User: The target is [ribosomal protein bS18]-alanine N-acetyltransferase.

Target sequence: MRKEDLPDVLVIESLSFAEPWTDEMFVHELDSERFAASLVARADQGTGERIVGFLCAWIFSGELHINNLAVHPRYRGRGVASQLMDAILTCAYAKHVTVGYLEVRASNEAAAALYQSYGFQPIGRRRNYYEHPREDAIVMRRQPF

Starting minibinder: RRRLLGLQVVESTADRIRIELYERDGGERRRRRYTFSSEEAAREFFIEARHEFLRQRNAQAAV

Predicted starting complex, target first:
Amino acid sequence: MRKEDLPDVLVIESLSFAEPWTDEMFVHELDSERFAASLVARADQGTGERIVGFLCAWIFSGELHINNLAVHPRYRGRGVASQLMDAILTCAYAKHVTVGYLEVRASNEAAAALYQSYGFQPIGRRRNYYEHPREDAIVMRRQPF
Amino acid sequence: RRRLLGLQVVESTADRIRIELYERDGGERRRRRYTFSSEEAAREFFIEARHEFLRQRNAQAAV
Repeated sequence: MRKEDLPDVLVIESLSFAEPWTDEMFVHELDSERFAASLVARADQGTGERIVGFLCAWIFSGELHINNLAVHPRYRGRGVASQLMDAILTCAYAKHVTVGYLEVRASNEAAAALYQSYGFQPIGRRRNYYEHPREDAIVMRRQPF
Repeated sequence: RRRLLGLQVVESTADRIRIELYERDGGERRRRRYTFSSEEAAREFFIEARHEFLRQRNAQAAV
């Protein structure tokens, strides 16, 4: 992900979430080179190449933390999220990660199923972690890596 | 209210780890530095900062 990608990333973010990350937050992610990994997925469709999904993660102290994963609504259910997951896990292996963590809305069955297909398992809940609507998070872990 | 915008690891040696937090508090931008004597102490702080960061953003997957 580069600063030039942010307009397209922000569109996907705004279409996907009720309380989107700000452009300033994405700029901080790109400036955090020591631990942040920010990926985009591109599709080559009729009007040229476009960004159709993104993933933001932190890698610190042998741990992968997936913070944001979104696919443009028109490209969902077509393997874009799987390609982003493949790429971040490859990055994590290269950085000697031994455990991965993430949170997902308790109601988000599609994302939970995707994460389980990548070896993440539910390990707990964070009560009222999300807002608008207020909802529990399911904490998921992948270990061994 | 305080909103965590991001963080950086600005120094990392065997016995010294420095983390900077970038915050917005009442329209003011602030940078706060924290120093740790071990990776384990820094790890605990990093995880707590991450939870604060994500709680304020409502990050979720949309796939």

Advisor: Every structure and outcome here comes from computation, not measurement.

User: What does glycine in place of Gln60, in the binder's tail, do?

Advisor: Predicted binding is improved, making this the parent, the design that further substitutions build on. Glutamine touches target Phe17 and hydrogen-bonds to Arg105; glycine instead pairs backbone to backbone with Leu69. Its flexibility may help the tail settle.

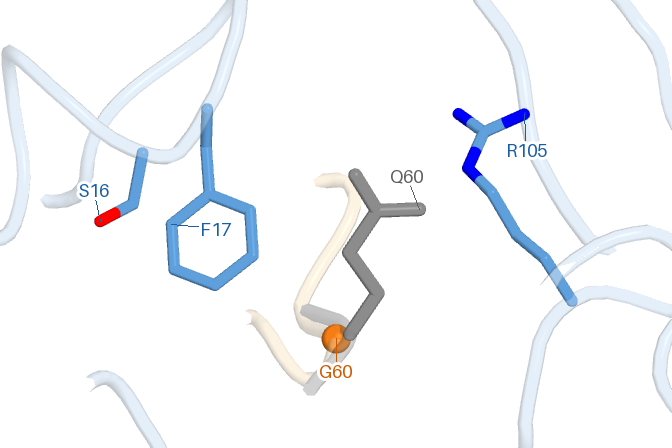
Glycine (orange) in place of Gln60 (gray), with target Ser16, Phe17 and Arg105 (blue). Each close-up shows one of several predicted models, with close polar atoms joined by dashes; the text counts only contacts that most of the models share.

User: Next, histidine in place of Arg29 in strand three, with tyrosine, phenylalanine and glutamine in place of helical Phe46, Arg50 and Arg57?

Advisor: That ranks far worse, with no reliable pose. The arginines' salt bridges to target Glu24, Glu103 and Glu13 may be missed, but no single substitution can be blamed.

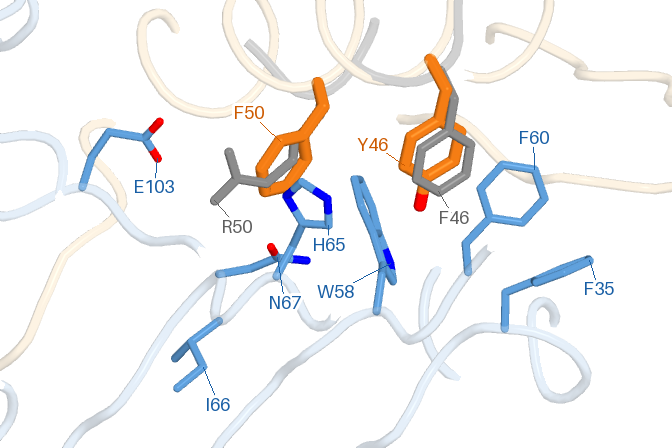
Phenylalanine and tyrosine in place of Arg50 and Phe46, with target Trp58, His65 and Glu103.

User: And leucine in place of Val10, in strand one?

Advisor: Predicted binding is essentially unchanged, so the parent stays. Either side chain only grazes target Arg34.

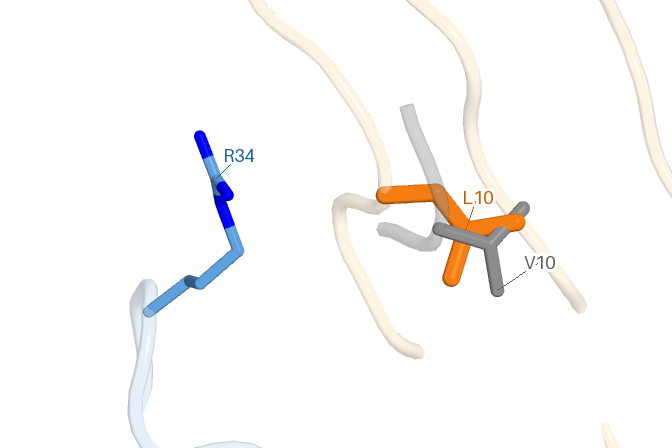
Leucine in place of Val10, with target Arg34.

User: What about asparagine in place of Leu7, on the same strand?

Advisor: Predicted binding is sharply reduced, and the binder's placement becomes uncertain. Leucine rests against target Phe35 and Trp58, an aromatic patch that probably suits a polar amide poorly.

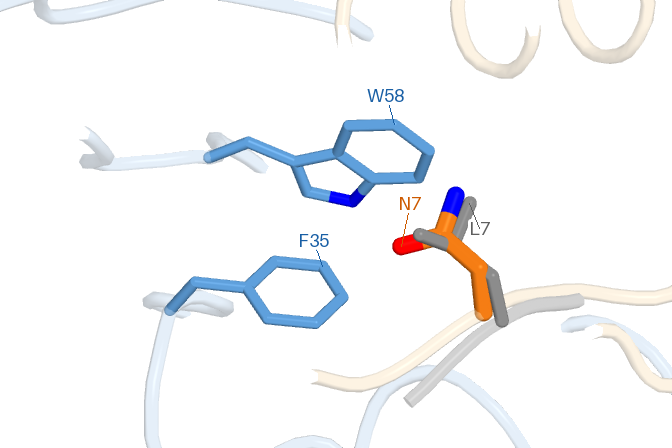
Asparagine in place of Leu7, with target Phe35 and Trp58.

User: Leucine in place of Arg3, early in that strand?

Advisor: It ranks about level and is not kept. Leucine packs against target Met25, which arginine only brushes, without evident benefit.

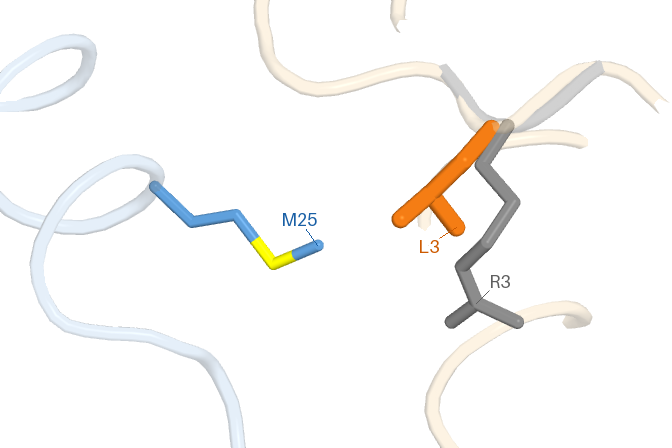
Leucine in place of Arg3, with target Met25.

User: How about threonine in place of Tyr22 in strand two, plus arginine in place of helical Phe46?

Advisor: The pair ranks worse and yields no dependable pose. In the parent, Tyr22 meets target His28, and Phe46 lies against target Phe35, Trp58 and Phe60. Burying a charge there could be costly, though neither substitution is isolated.

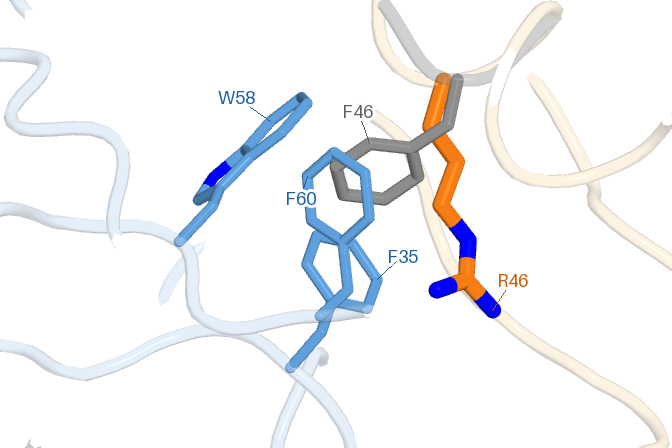
Arginine in place of Phe46, with target Phe35, Trp58 and Phe60.

User: Asparagine in place of Arg50, in the helix?

Advisor: Predicted binding is reduced. Asparagine still reaches target Trp58, His65 and Asn67, but loses the Glu103 salt bridge and the hydrogen bond to Ile66's backbone. Arginine's length and charge both seem useful.

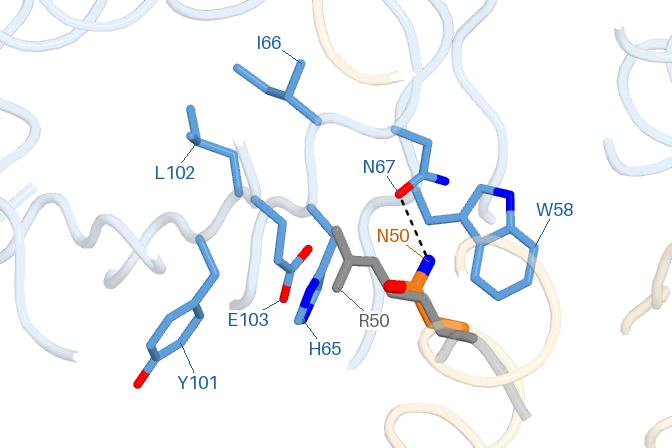
Asparagine in place of Arg50, with target Trp58, Ile66, Asn67 and Glu103.

User: In the tail, glycine in place of Asn58 and serine in place of Ala59?

Advisor: This ranks better and becomes the parent. Glycine gives up asparagine's hydrogen bonds to target Glu19 and Glu131. Where alanine touches target Trp21, serine meets Asn67 and hydrogen-bonds to Glu103 and Tyr130. The added hydroxyl, the freer backbone or both may help.

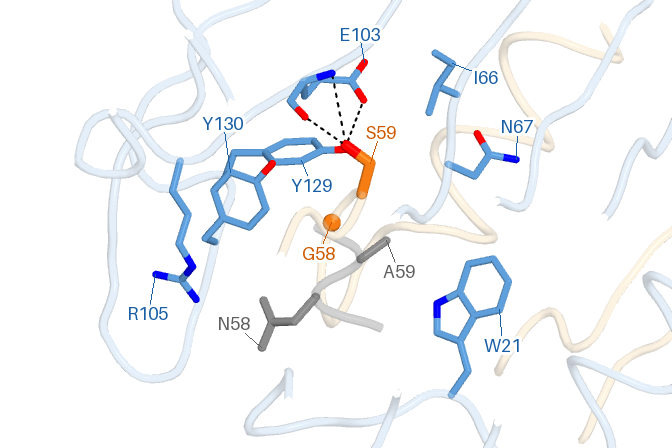
Serine and glycine in place of Ala59 and Asn58, with target Asn67, Glu103 and Tyr130.

User: What follows from alanine in place of helical Leu54?

Advisor: Predicted binding is reduced. Leucine sits against target Asn67, whereas alanine touches Tyr129. Binder Arg57 and Ser59 also lose hydrogen bonds to target Asn68 and Glu103, suggesting that leucine's bulk positions its neighbours.

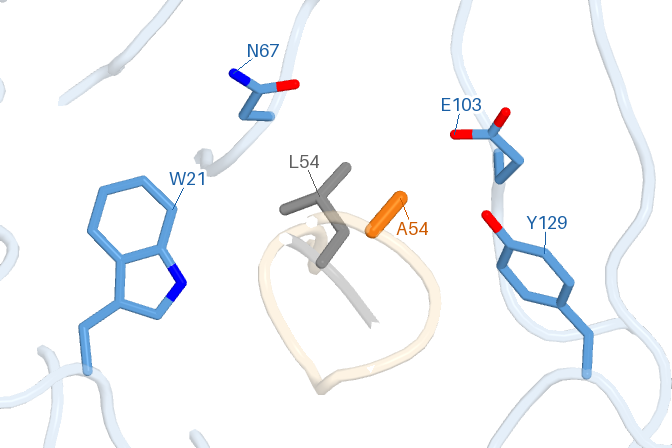
Alanine in place of Leu54, with target Asn67, Glu103 and Tyr129.

User: Now leucines in place of Arg3 and Val9 in strand one, with alanine and phenylalanine in place of helical Gln56 and Arg57?

Advisor: The ranking hardly moves, and the parent stays. Phenylalanine keeps contact with target Trp21 and adds Met25, but forfeits arginine's polar links to Glu13 and Asn68. Binder position 9 retains its partners, while 3 and 56 remain peripheral. Gains and losses may cancel.

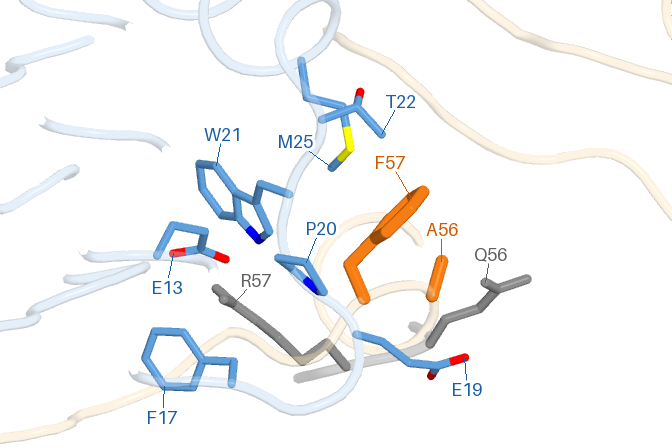
Phenylalanine and alanine in place of Arg57 and Gln56, with target Glu13, Trp21 and Met25.

User: Tryptophan in place of Gly58, where the tail begins?

Advisor: It ranks worse. Glycine only skims target Tyr129 and Tyr130, while tryptophan engages Glu19, Glu131 and His132. However, binder Arg57 loses its salt bridge to target Glu13, and binder Ser59 its packing against Asn67, so the bulk may displace neighbours.

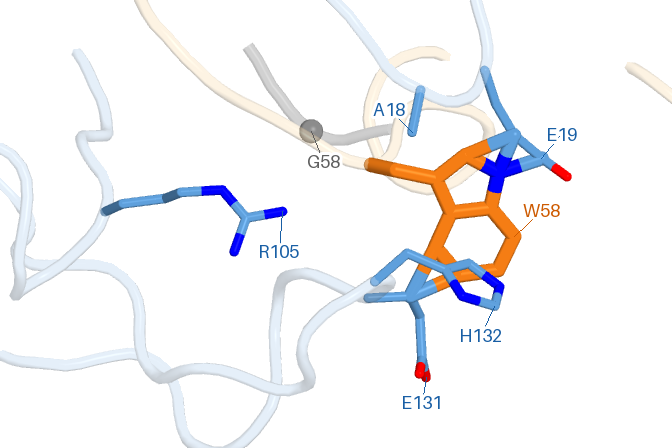
Tryptophan in place of Gly58, the old binder overlaid on the new pose, with target Glu19, Glu131 and His132.

User: Across the first two strands, isoleucine in place of Leu5, leucine in place of Val10 and phenylalanine in place of Tyr22?

Advisor: Predicted binding is improved, and all three carry forward. Isoleucine extends position 5's contact from target Glu24 to Met25 and His28. Phenylalanine keeps tyrosine's contact with target His28, and position 10 still grazes Arg34. Isoleucine's broader packing is a plausible but unisolated cause.

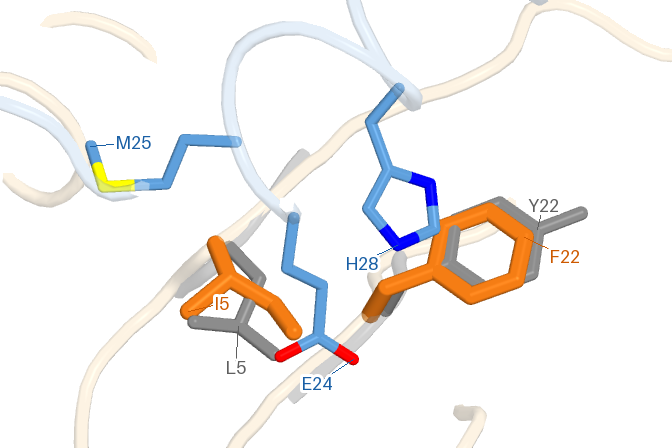
Isoleucine and phenylalanine in place of Leu5 and Tyr22, with target Glu24, Met25 and His28.

User: Lysine in place of Gln8 in strand one, with proline in place of helical Ile47?

Advisor: This round ranks far worse. Lysine loses glutamine's hydrogen bond to the backbone of target Asp31, and proline loses isoleucine's contact with His65. Proline may also distort the helix, though the effects are not separated.

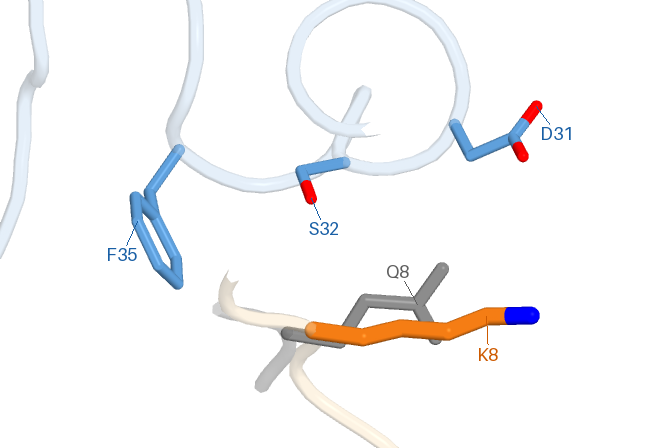
Lysine in place of Gln8, with target Asp31, Ser32 and Phe35.

User: Alanine in place of Leu10 in strand one, and proline in place of Ala62 in the tail?

Advisor: Predicted binding is greatly reduced. Binder position 10 stays marginal, but 62 loses its packing against target Ser16, Phe17 and Ala70 and its backbone hydrogen bonds with Leu69 and Val71. Proline, rigid and lacking an amide hydrogen, is the likelier cause.

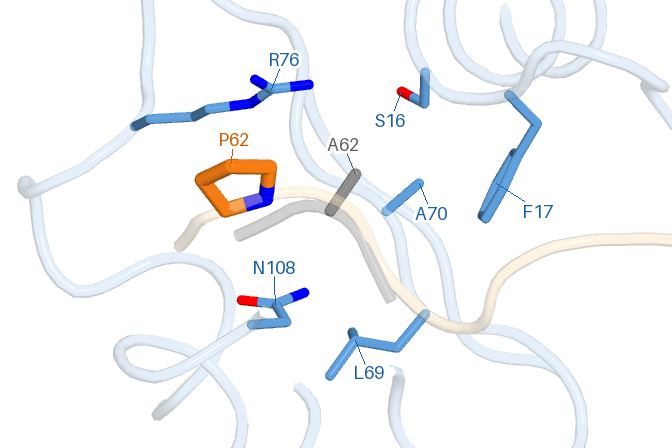
Proline in place of Ala62, with target Ser16, Phe17, Leu69 and Ala70.

User: What about leucine in place of Val9 alone?

Advisor: Predicted binding is about the same, so valine stays. Leucine still touches target Arg34 and Phe60; losing the Phe35 contact and the backbone hydrogen bond to Arg34 apparently costs little.

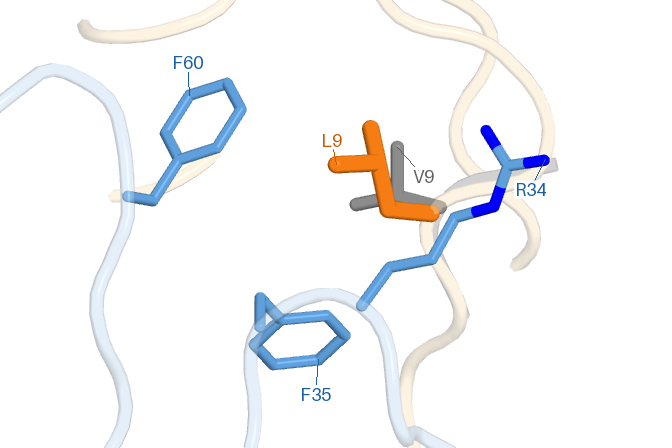
Leucine in place of Val9, with target Arg34, Phe35 and Phe60.

User: Lysine in place of Gln8 again, with alanine, tyrosine and histidine in place of helical Glu40, Phe46 and Arg57?

Advisor: Together they rank better, giving a new parent. Tyrosine keeps phenylalanine's aromatic contacts and adds packing and a hydrogen bond with target His65. Lysine loses the bond to target Asp31, histidine exchanges arginine's partners for Met25, and binder position 40 stays off the interface. Tyrosine's hydroxyl may explain the gain, but this round cannot establish that.

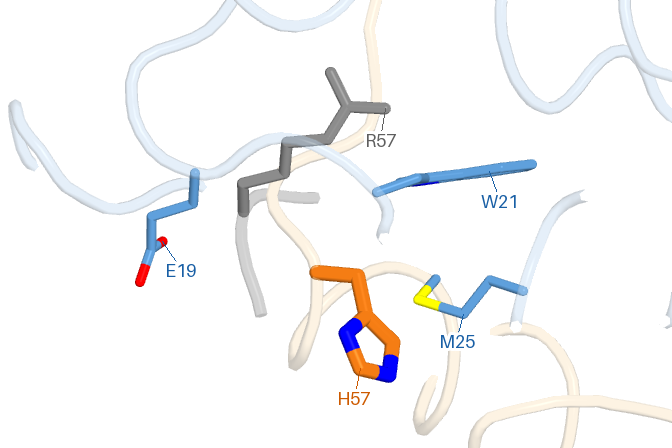
Histidine in place of Arg57, the old binder overlaid on the new pose, with target Glu19, Trp21 and Met25.

User: Histidine in place of helical Arg50, with arginine and glycine in place of the tail's Ala62 and Val63?

Advisor: Predicted binding is much reduced, leaving no trustworthy pose. Histidine probably cannot replace the salt bridge to target Glu103, arginine may crowd alanine's site, and glycine cannot fill valine's pocket by target Leu69 and Leu114. Any of these could contribute.

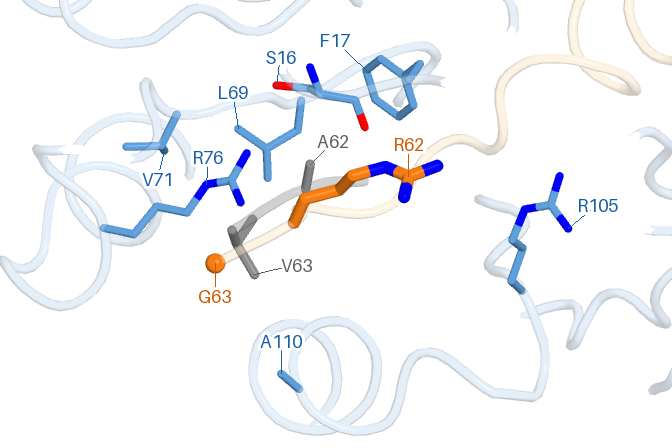
Arginine and glycine in place of Ala62 and Val63, with target Phe17, Leu69, Val71 and Ala110.

User: Threonine in place of Phe22 in strand two, with alanines in place of helical Tyr46 and terminal Val63?

Advisor: That ranks far worse. Threonine still meets target His28, adding a hydrogen bond. However, Ala46 retains only target Phe60, and Ala63 scarcely reaches the pocket walls. Lost hydrophobic packing at either site could explain the drop.

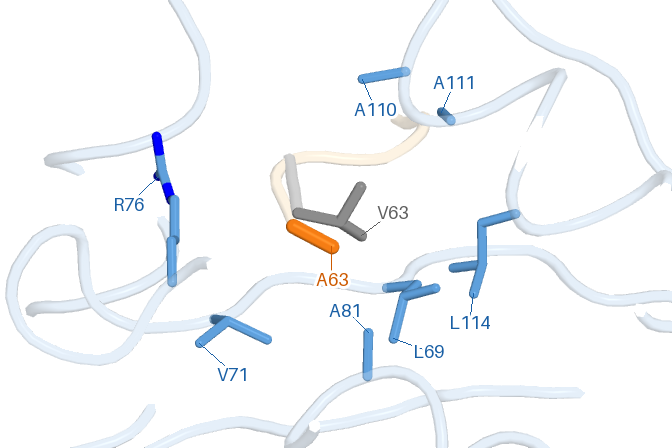
Alanine in place of Val63, with target Leu69, Ala81 and Leu114.

User: Leucine in place of Val9 in strand one, with phenylalanine in place of helical Tyr46?

Advisor: Predicted binding is reduced. Leucine keeps valine's contacts and adds target Arg34, while phenylalanine holds the aromatic patch but loses His65. Since the leucine alone is neutral in an earlier parent, the missing hydroxyl is the likelier cause.

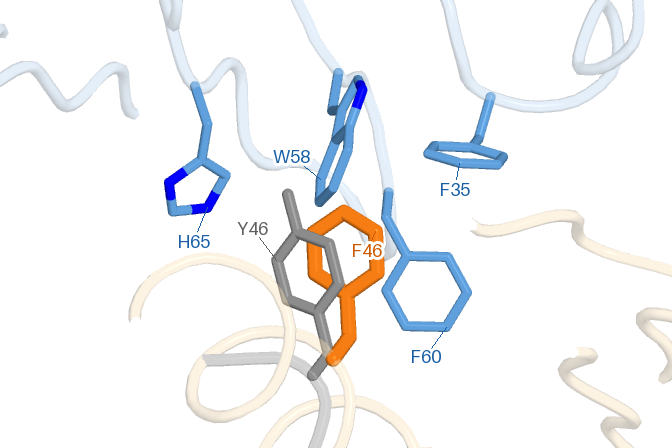
Phenylalanine in place of Tyr46, with target Phe35, Trp58, Phe60 and His65.

User: Which design ranks best overall, and what does this target want?

Advisor: The current parent, which ranks far better than the start and has a confidently predicted interface. It carries forward Ile5, Lys8, Leu10, Phe22, Ala40, Tyr46, His57, Gly58, Ser59 and Gly60.

Final sequence: RRRLIGLKVLESTADRIRIELFERDGGERRRRRYTFSSEAAAREFYIEARHEFLRQHGSGAAV

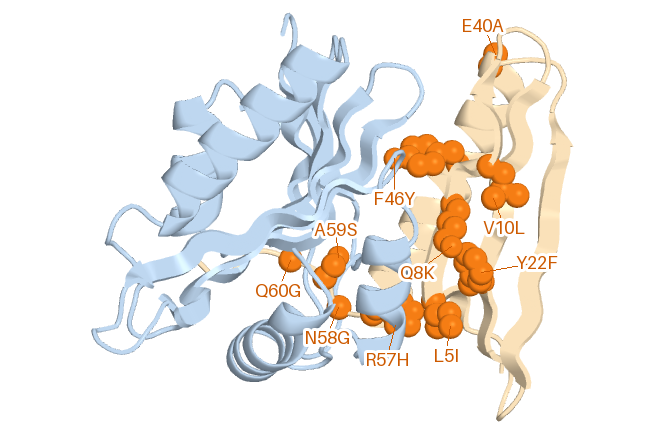
The final complex, target pale blue and binder pale orange, with side chains that differ from the start as orange spheres.

The predictions favor covering target Phe35, Trp58 and Phe60 with hydrophobic side chains: leucine at binder position 7 and an aromatic at 46, preferably tyrosine to reach target His65. They favor a long, positive arginine at 50 facing target Glu103, and leucine's bulk at 54.

In the binder's tail, they favor glycine at 60 and, on evidence from combined substitutions, glycine at 58, serine at 59, alanine at 62 for backbone pairing and a pocket-filling valine at 63. Isoleucine at 5 has similarly indirect support, while positions 3, 9 and 10 tolerate leucine.

They disfavor asparagine at binder positions 7 or 50, alanine at 54 and tryptophan at 58. Less directly, they argue against proline at 47 or 62, charge at 46, and shrinking 46 or 63.